Sequence variants of a minibinder against a Hyphomicrobiales DUF2442 domain-containing protein

Target sequence: MTVLQIEIEDTRPVAAHCDSQHLHVTLADGRSLSAPLWWYPRLAKANEAARASIEFQPMGLHWPDIDEDISIASILRGQKAPGAIEPGQAA

Starting binder sequence: SNLYRVTIDLDNMKEVKRYARSDPIFVAIVKRYIEDGRLKHLRLLKEFFEENLKRQGEGYFSSEALEAYREAKRLV

The two are predicted to dock like this:
């Protein structure tokens, strides 16, 4: 009965995967995003199977095996997860 | 980029929580719950955001989302 209608950029994720260095996301509007894995310590530390187990949310991604959530808005803003350490700086 | 219209059932907290992971949607829902005086729903949404804050840290969220959260805290 009570609904909220809003208009936002069509940033629905339609595909995602991790390689050894990056998280790759394809959006419904055709854009492709790439974010370094070191931005997300839980992803970077996870085994390949856990990184591959992804639940698509309306405007984000959830990894159930490591309880990680990454919103598309955060990727577009360049926001890093807590504890992210750029390679070659501090170990 | 093209605009996408999202329709959210504000009585369905499972649906609300799924969408509210996105900062601009969280802000819009908080404002609507306040406008409508839906304080039980606002409290549940505030508690959900607090769990996400604990896990993600403040730097993960937009300033608008953090301000909406502070408004919710003042009310419930």
């Amino acid at each position: 009965m009570t609904v909220l209608q809003i208009e936002i950029e069509d940033t629905r994720p339609v595909a995602a995967h991790c390689d050894s260095q990056h998280l790759h996301v394809t959006l419904a509007d055709g854009r492709s995003l790439s974010a370094p894995l070191w931005w997300y310590p839980r992803l970077a530390k996870a085994n390949e199977a856990a990184r591959a187990s992804i639940e698509f949310q309306p405007m984000g991604l959830h990894w159930p095996d490591i309880d990680e959530d990454i919103s598309i808005a955060s990727i577009l803003r360049g926001q890093k997860a807590p504890g992210a350490i750029e390679p070659g700086q501090a170990a | 980029s093209n605009l996408y219209r999202v329709t959210i059932d504000l009585d369905n907290m499972k649906e609300v929580k799924r969408y509210a992971r996105s900062d601009p949607i969280f802000v819009a829902i908080v404002k609507r719950y306040i406008e409508d005086g839906r304080l039980k729903h606002l409290r549940l949404l505030k508690e959900f955001f607090e769990e996400n804050l604990k896990r993600q840290g403040e730097g993960y969220f937009s300033s608008e989302a953090l301000e909406a959260y502070r408004e919710a805290k003042r009310l419930v």

All structures and the effects of all edits are computed predictions, not measurements.

1. Glutamate is put in place of binder Lys14, a first-helix residue with no stable target contact. The calculation is indifferent to the edit, and the starting design remains the baseline. Glu14 is also out of contact, which probably explains why the charge reversal is tolerated.

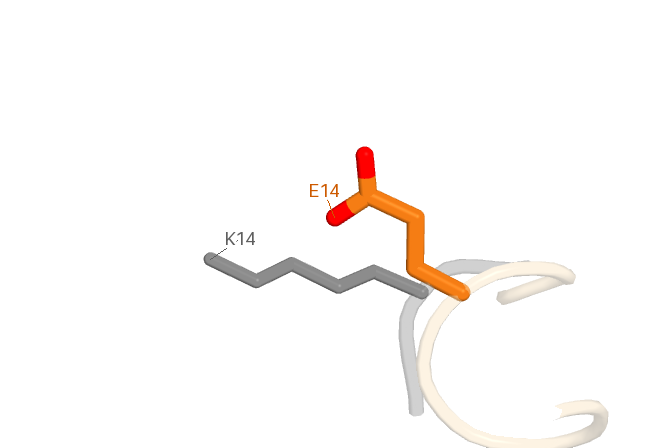
Glutamate in place of Lys14, with no target residue near enough to draw; close-ups show old side chains in gray, new ones in orange and target residues in blue. These views use one predicted model apiece and draw its polar contacts as dashes; the text counts only contacts that most of the models share.

2. Asparagine replaces binder Asp36 in the second helix, and serine replaces loop residue Gly59. The originals graze target Thr2 and Gln79, respectively. The pair is computed to be neutral and is not kept. Both contacts stay marginal, so little seems to be at stake.

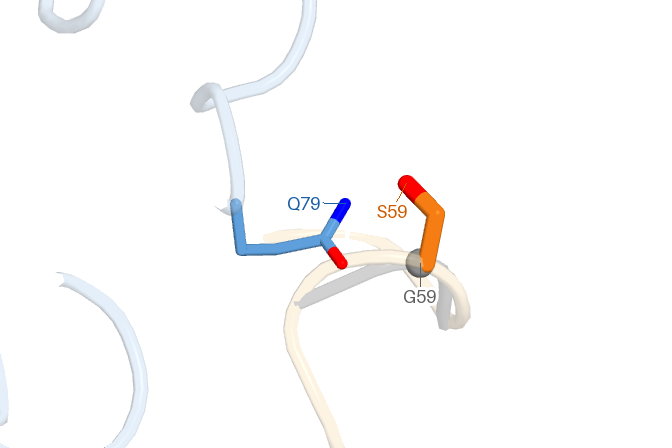
Serine in place of Gly59, with target Gln79.

3. Tyrosine takes the place of Leu10, just past the binder's strand, which forms a backbone hydrogen bond with target Thr2 and lies against target Thr2, Val3 and Leu4. The variant is neither favored nor disfavored, and the baseline stands. Tyr10 preserves all these contacts, suggesting room for a ring.

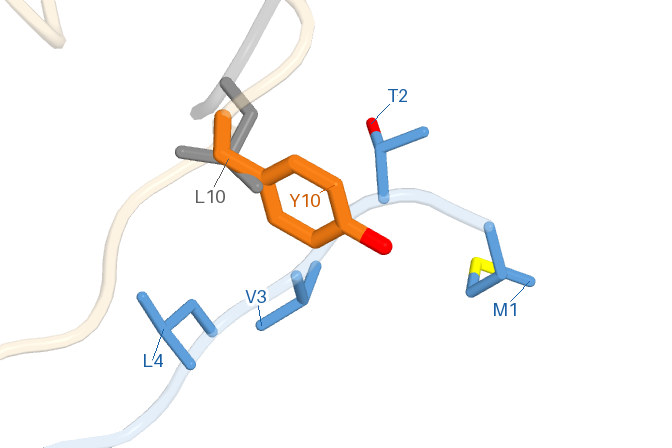
Tyrosine in place of Leu10, with target Met1 to Leu4.

4. Tyrosine is put in place of binder Leu3, a strand residue resting on target Glu7. This edit is computed to be unfavorable and is dropped. No reliable binding arrangement is predicted, so the idea that the ring fits poorly beside the paired strands is conjecture.

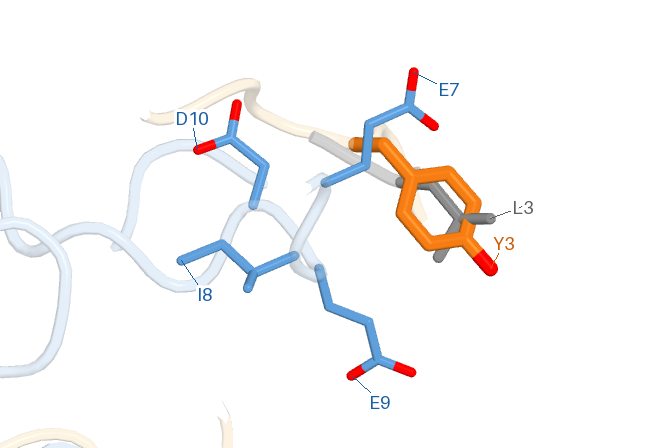
Tyrosine in place of Leu3, with target Glu7 to Asp10.

5. Isoleucine replaces binder Met13 in the first helix, and glutamate replaces Leu44 in the third. Neither original has a stable target contact. The calculation strongly favors the pair, and the variant becomes the baseline. The new residues are also out of contact, but binder Tyr4 gains target Ile8 and binder Arg21 gains target Gln57 and His62, while a few other contacts lapse. An indirect effect on the binder's fold is plausible, though neither edit can be credited alone.

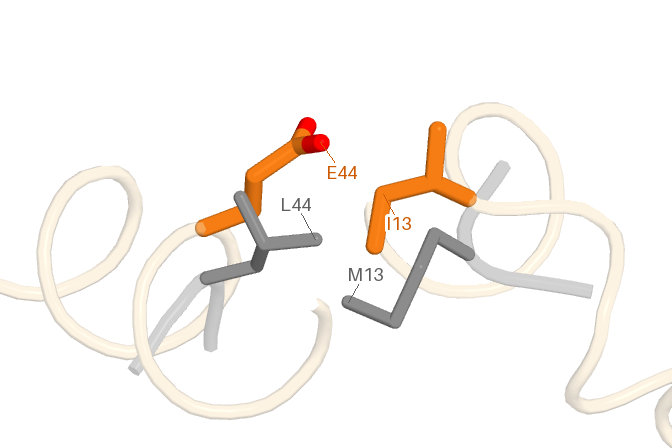
Isoleucine in place of Met13 and glutamate in place of Leu44, with no target residue near enough to draw.

6. This variant has alanine in place of binder Leu3, which touches target Glu7, and phenylalanine in place of Leu10, which touches target Thr2 and Leu4. It is computed to be strongly unfavorable and is discarded. The contacts persist, and Phe10 adds target Val3, so they do not explain the result. The earlier tolerance of Tyr10 casts tentative suspicion on the smaller side chain at position 3.

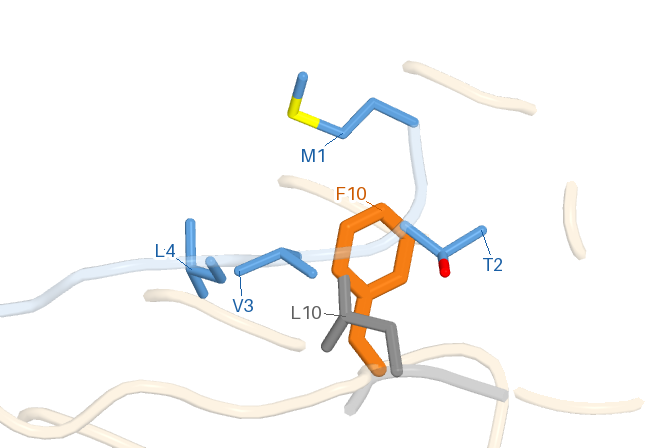
Phenylalanine in place of Leu10, with target Met1 to Leu4.

7. Threonine replaces binder Ile8, a strand residue whose backbone hydrogen-bonds with target Leu4. The calculation strongly disfavors the edit, which is not kept. The model gives no dependable complex. Threonine offers the same backbone groups, so isoleucine's larger, nonpolar side chain may be needed to hold the strand in position.

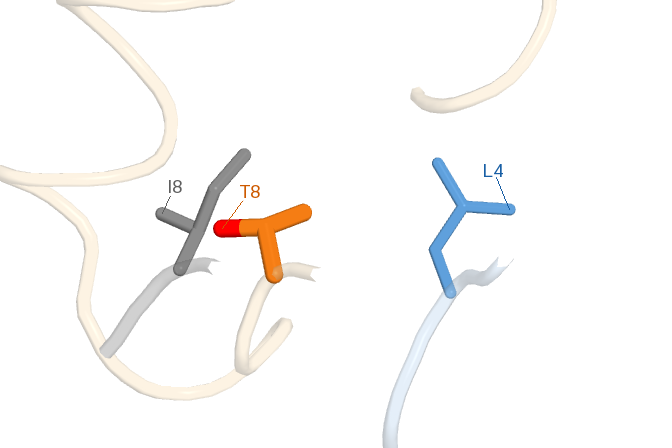
Threonine in place of Ile8, with target Leu4.

8. Aspartate is put in place of binder Arg55, which reaches from the third helix to form salt bridges with target Asp67 and Asp69, close to the like charge of target Arg42. Computed to be highly unfavorable, the edit is dropped. Asp55 only brushes target Pro82. Losing both bridges and facing an acidic patch with a negative charge probably outweighs any relief of repulsion.

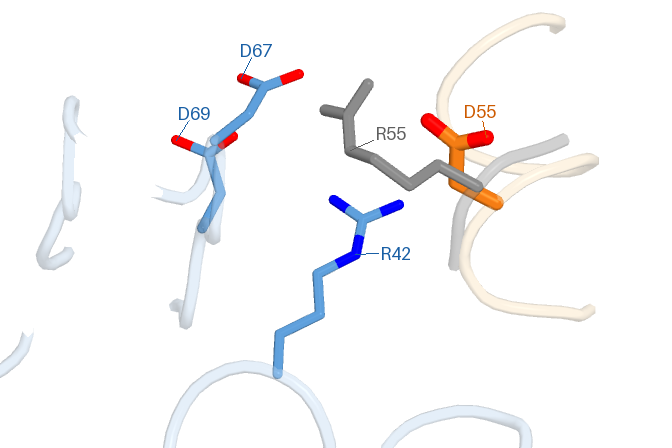
Aspartate in place of Arg55, with target Arg42, Asp67 and Asp69.

9. Tyrosine in place of binder Leu3, next to target Glu7, is combined with threonine in place of Arg21. This first-helix arginine lies against target Gln57 and His62 and forms a salt bridge with target Asp69. The combination is heavily disfavored by the calculation and is set aside. No trustworthy arrangement emerges. Tyr3 was already unfavorable alone, and threonine cannot form the bridge, so both may contribute.

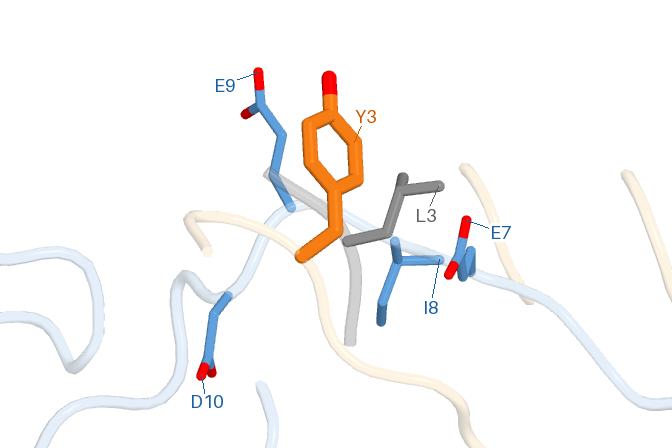
Tyrosine in place of Leu3, with target Glu7 to Asp10.

10. Valine replaces binder Ile25, which sits in the second helix against target Ile8 and Pro58. The edit is computed to be very unfavorable, and the baseline is unchanged. Val25 barely reaches target Ile8 and loses Pro58. Removing one methylene group apparently leaves this hydrophobic patch underfilled.

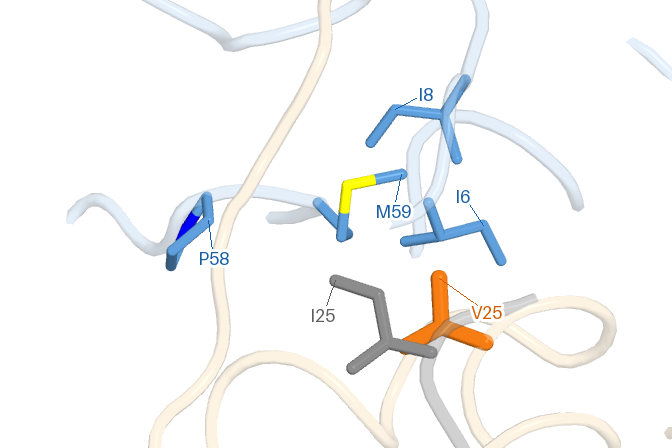
Valine in place of Ile25, with target Ile6, Ile8, Pro58 and Met59.

11. Glutamine replaces binder Arg18 in the first helix, and valine replaces Ile29 in the second. The arginine grazes target Glu55 and Gln57, and the isoleucine grazes target Leu4. The calculation strongly disfavors this variant, and neither edit is kept. Gln18 meets target Pro58 and Val29 still grazes Leu4, but binder Arg21, Pro24 and Ile25 each lose a contact. The helices may have shifted, through either edit.

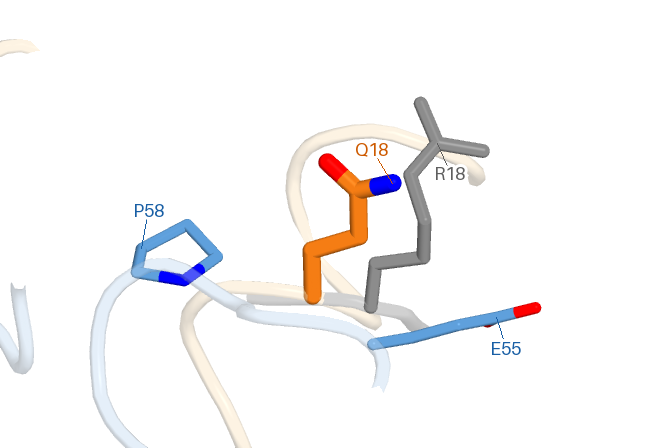
Glutamine in place of Arg18, with target Glu55 and Pro58.

12. Valine is put in place of binder Asp9, at the end of the strand against target Met1. The change is computed to be strongly unfavorable and is discarded. Val9 keeps that contact, so local packing offers no explanation. Farther away, binder Arg21 loses target Gln57 and His62.

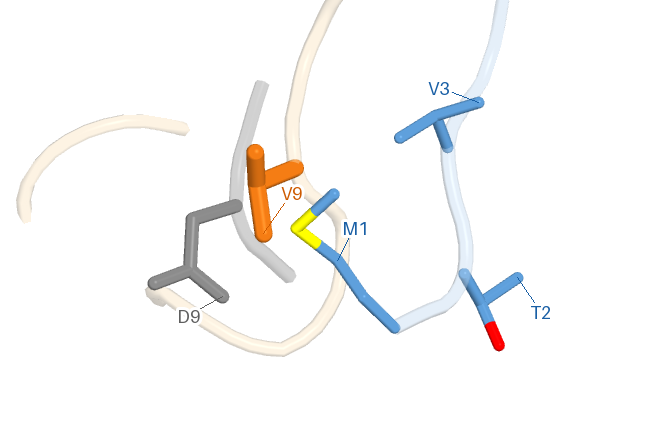
Valine in place of Asp9, with target Met1 to Val3.

13. Tryptophan replaces binder Tyr19, a first-helix residue on target Pro58, and glutamine replaces loop residue Arg38, which hydrogen-bonds to target Thr2. The pair is heavily disfavored by the calculation and is not retained. Trp19 covers target Pro58 and Met59, whereas Gln38 has no lasting contact. The lost hydrogen bond or the bulkier ring could be responsible.

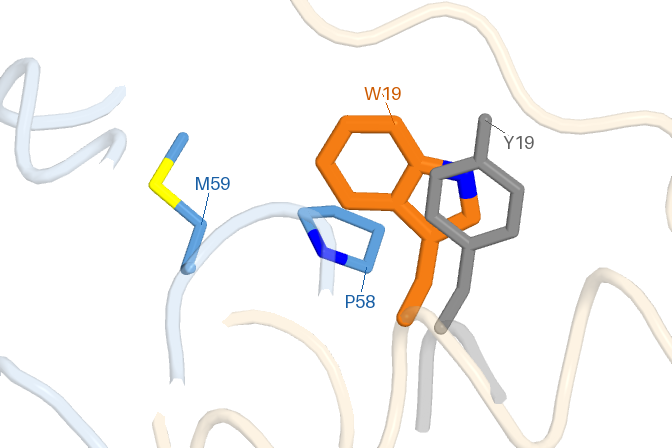
Tryptophan in place of Tyr19, with target Pro58 and Met59.

14. Leucine takes the place of binder Arg18, which lightly touches target Glu55 and Gln57. This edit is computed to be highly unfavorable and is dropped. Leu18 settles on target Gln57 and Pro58, while binder Arg21 loses target Gln57 and His62. Both uncharged replacements at position 18 move onto Pro58 as neighboring contacts lapse, hinting that arginine's charge near target Glu55 helps position the helix.

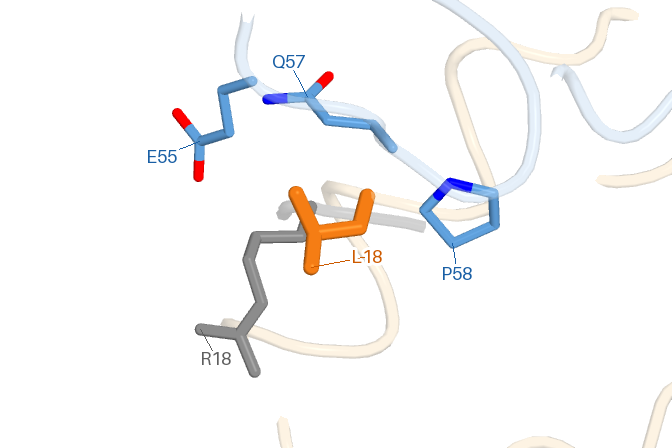
Leucine in place of Arg18, with target Glu55, Gln57 and Pro58.

15. Serine replaces binder Val6, a mid-strand residue that shares a backbone hydrogen bond with target Ile6 and lies against target Ile8. The calculation strongly disfavors it, so the baseline stays. Ser6 keeps the hydrogen bond but touches target Ile6 instead of Ile8. A small polar side chain probably suits both the strand and these nonpolar neighbors poorly.

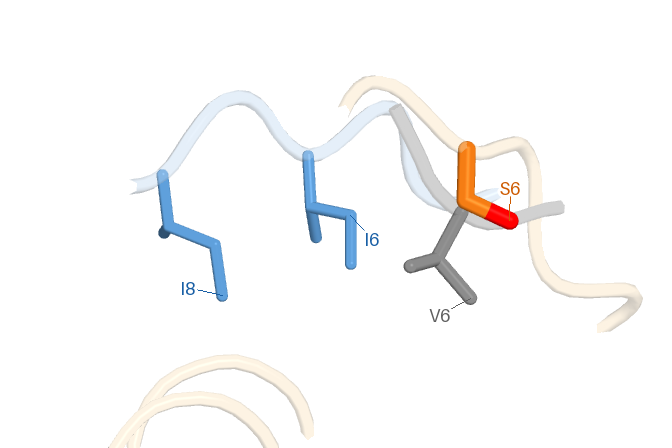
Serine in place of Val6, with target Ile6 and Ile8.

16. Phenylalanine is put in place of binder Ser22, a loop residue that touches target Met59 and hydrogen-bonds to its backbone. The variant is computed to be very unfavorable and is set aside. Phe22 contacts target Gln57, Met59, Gly60 and Ser71, but the hydrogen bond is gone, and binder Ile25 loses target Ile8 and Pro58. The ring may wedge the surfaces apart.

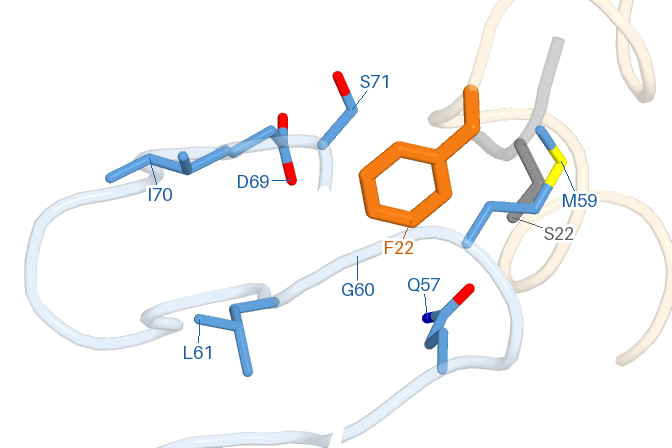
Phenylalanine in place of Ser22, with nearby target residues including Gln57, Met59, Gly60 and Ser71.

17. Arginine replaces binder Asn52, a third-helix residue that only grazes target Asp69. The edit is favored by the calculation, and the variant becomes the baseline. Arg52 forms a salt bridge with target Asp69, binder Arg21 gains a hydrogen bond to target His62, and binder Tyr60 packs against target Asp69. The longer, positive side chain likely complements this acidic patch better.

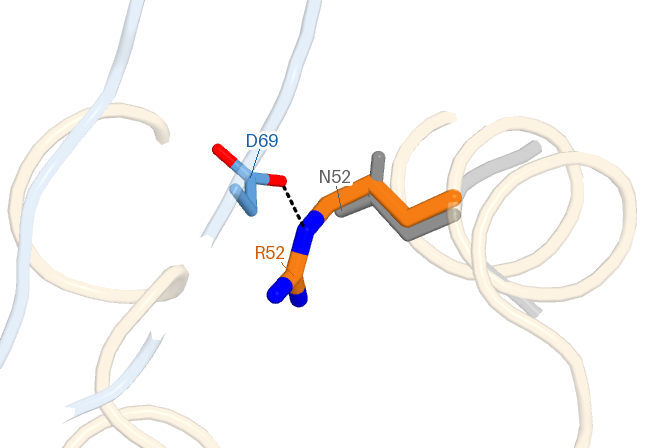
Arginine in place of Asn52, with target Asp69.

18. Leucine replaces binder Arg21, and asparagine returns in place of Arg52. Both arginines form salt bridges with target Asp69, and Arg21 also engages target Gln57 and His62. The pair is computed to be strongly unfavorable and is not kept. Neither replacement holds a stable target contact. The loss appears larger than the earlier gain from Arg52, suggesting that Arg21 matters too.

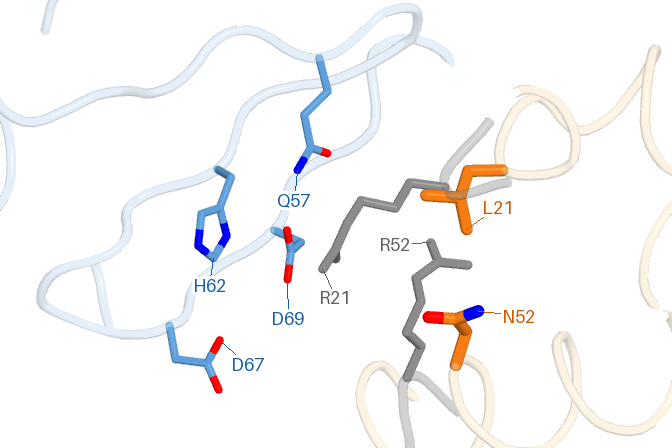
Leucine in place of Arg21 and asparagine in place of Arg52, with target Gln57, His62, Asp67 and Asp69.

The best design is variant 17, with isoleucine in place of Met13, glutamate in place of Leu44 and arginine in place of Asn52. The calculation strongly favors it over the starting design and predicts its interface with confidence.

Final binder sequence: SNLYRVTIDLDNIKEVKRYARSDPIFVAIVKRYIEDGRLKHLRELKEFFEERLKRQGEGYFSSEALEAYREAKRLV

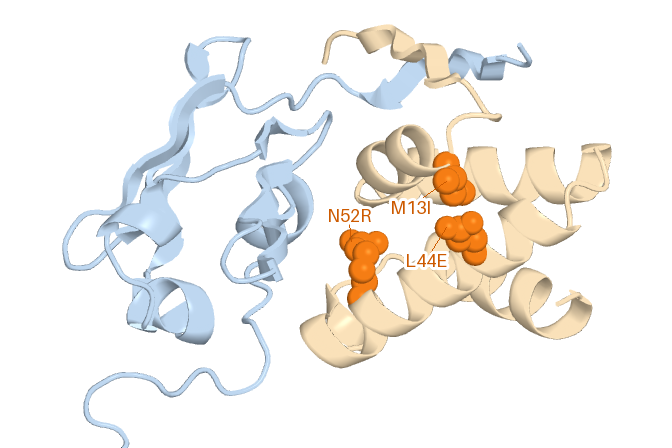
The final complex, with the target in pale blue, the binder in pale orange and side chains that differ from the start as orange spheres.

Against this target, the predictions favor a binder strand that pairs with the target's N-terminal segment through backbone hydrogen bonds from binder positions 2, 4, 6, 8 and 10. They favor branched, nonpolar Val6 and Ile8 in that strand, along with Leu3 and Asp9, while position 10 tolerates tyrosine. Beside the strand, binder Ile25 fills the patch at target Ile8 and Pro58, and small, polar Ser22 bonds to the target Met59 backbone.

The acidic patch at target Asp67 and Asp69 is predicted to prefer long, positive side chains, supplied by binder Arg21, Arg52 and Arg55. Binder Arg18 is also favored despite its light contact, as is the Ile13 and Glu44 pair away from the interface. The predictions argue against tyrosine at binder position 3, small polar residues at 6 or 8, a shorter side chain at 25, a bulky ring at 22, and removing or reversing the charges that face the target's acidic patch.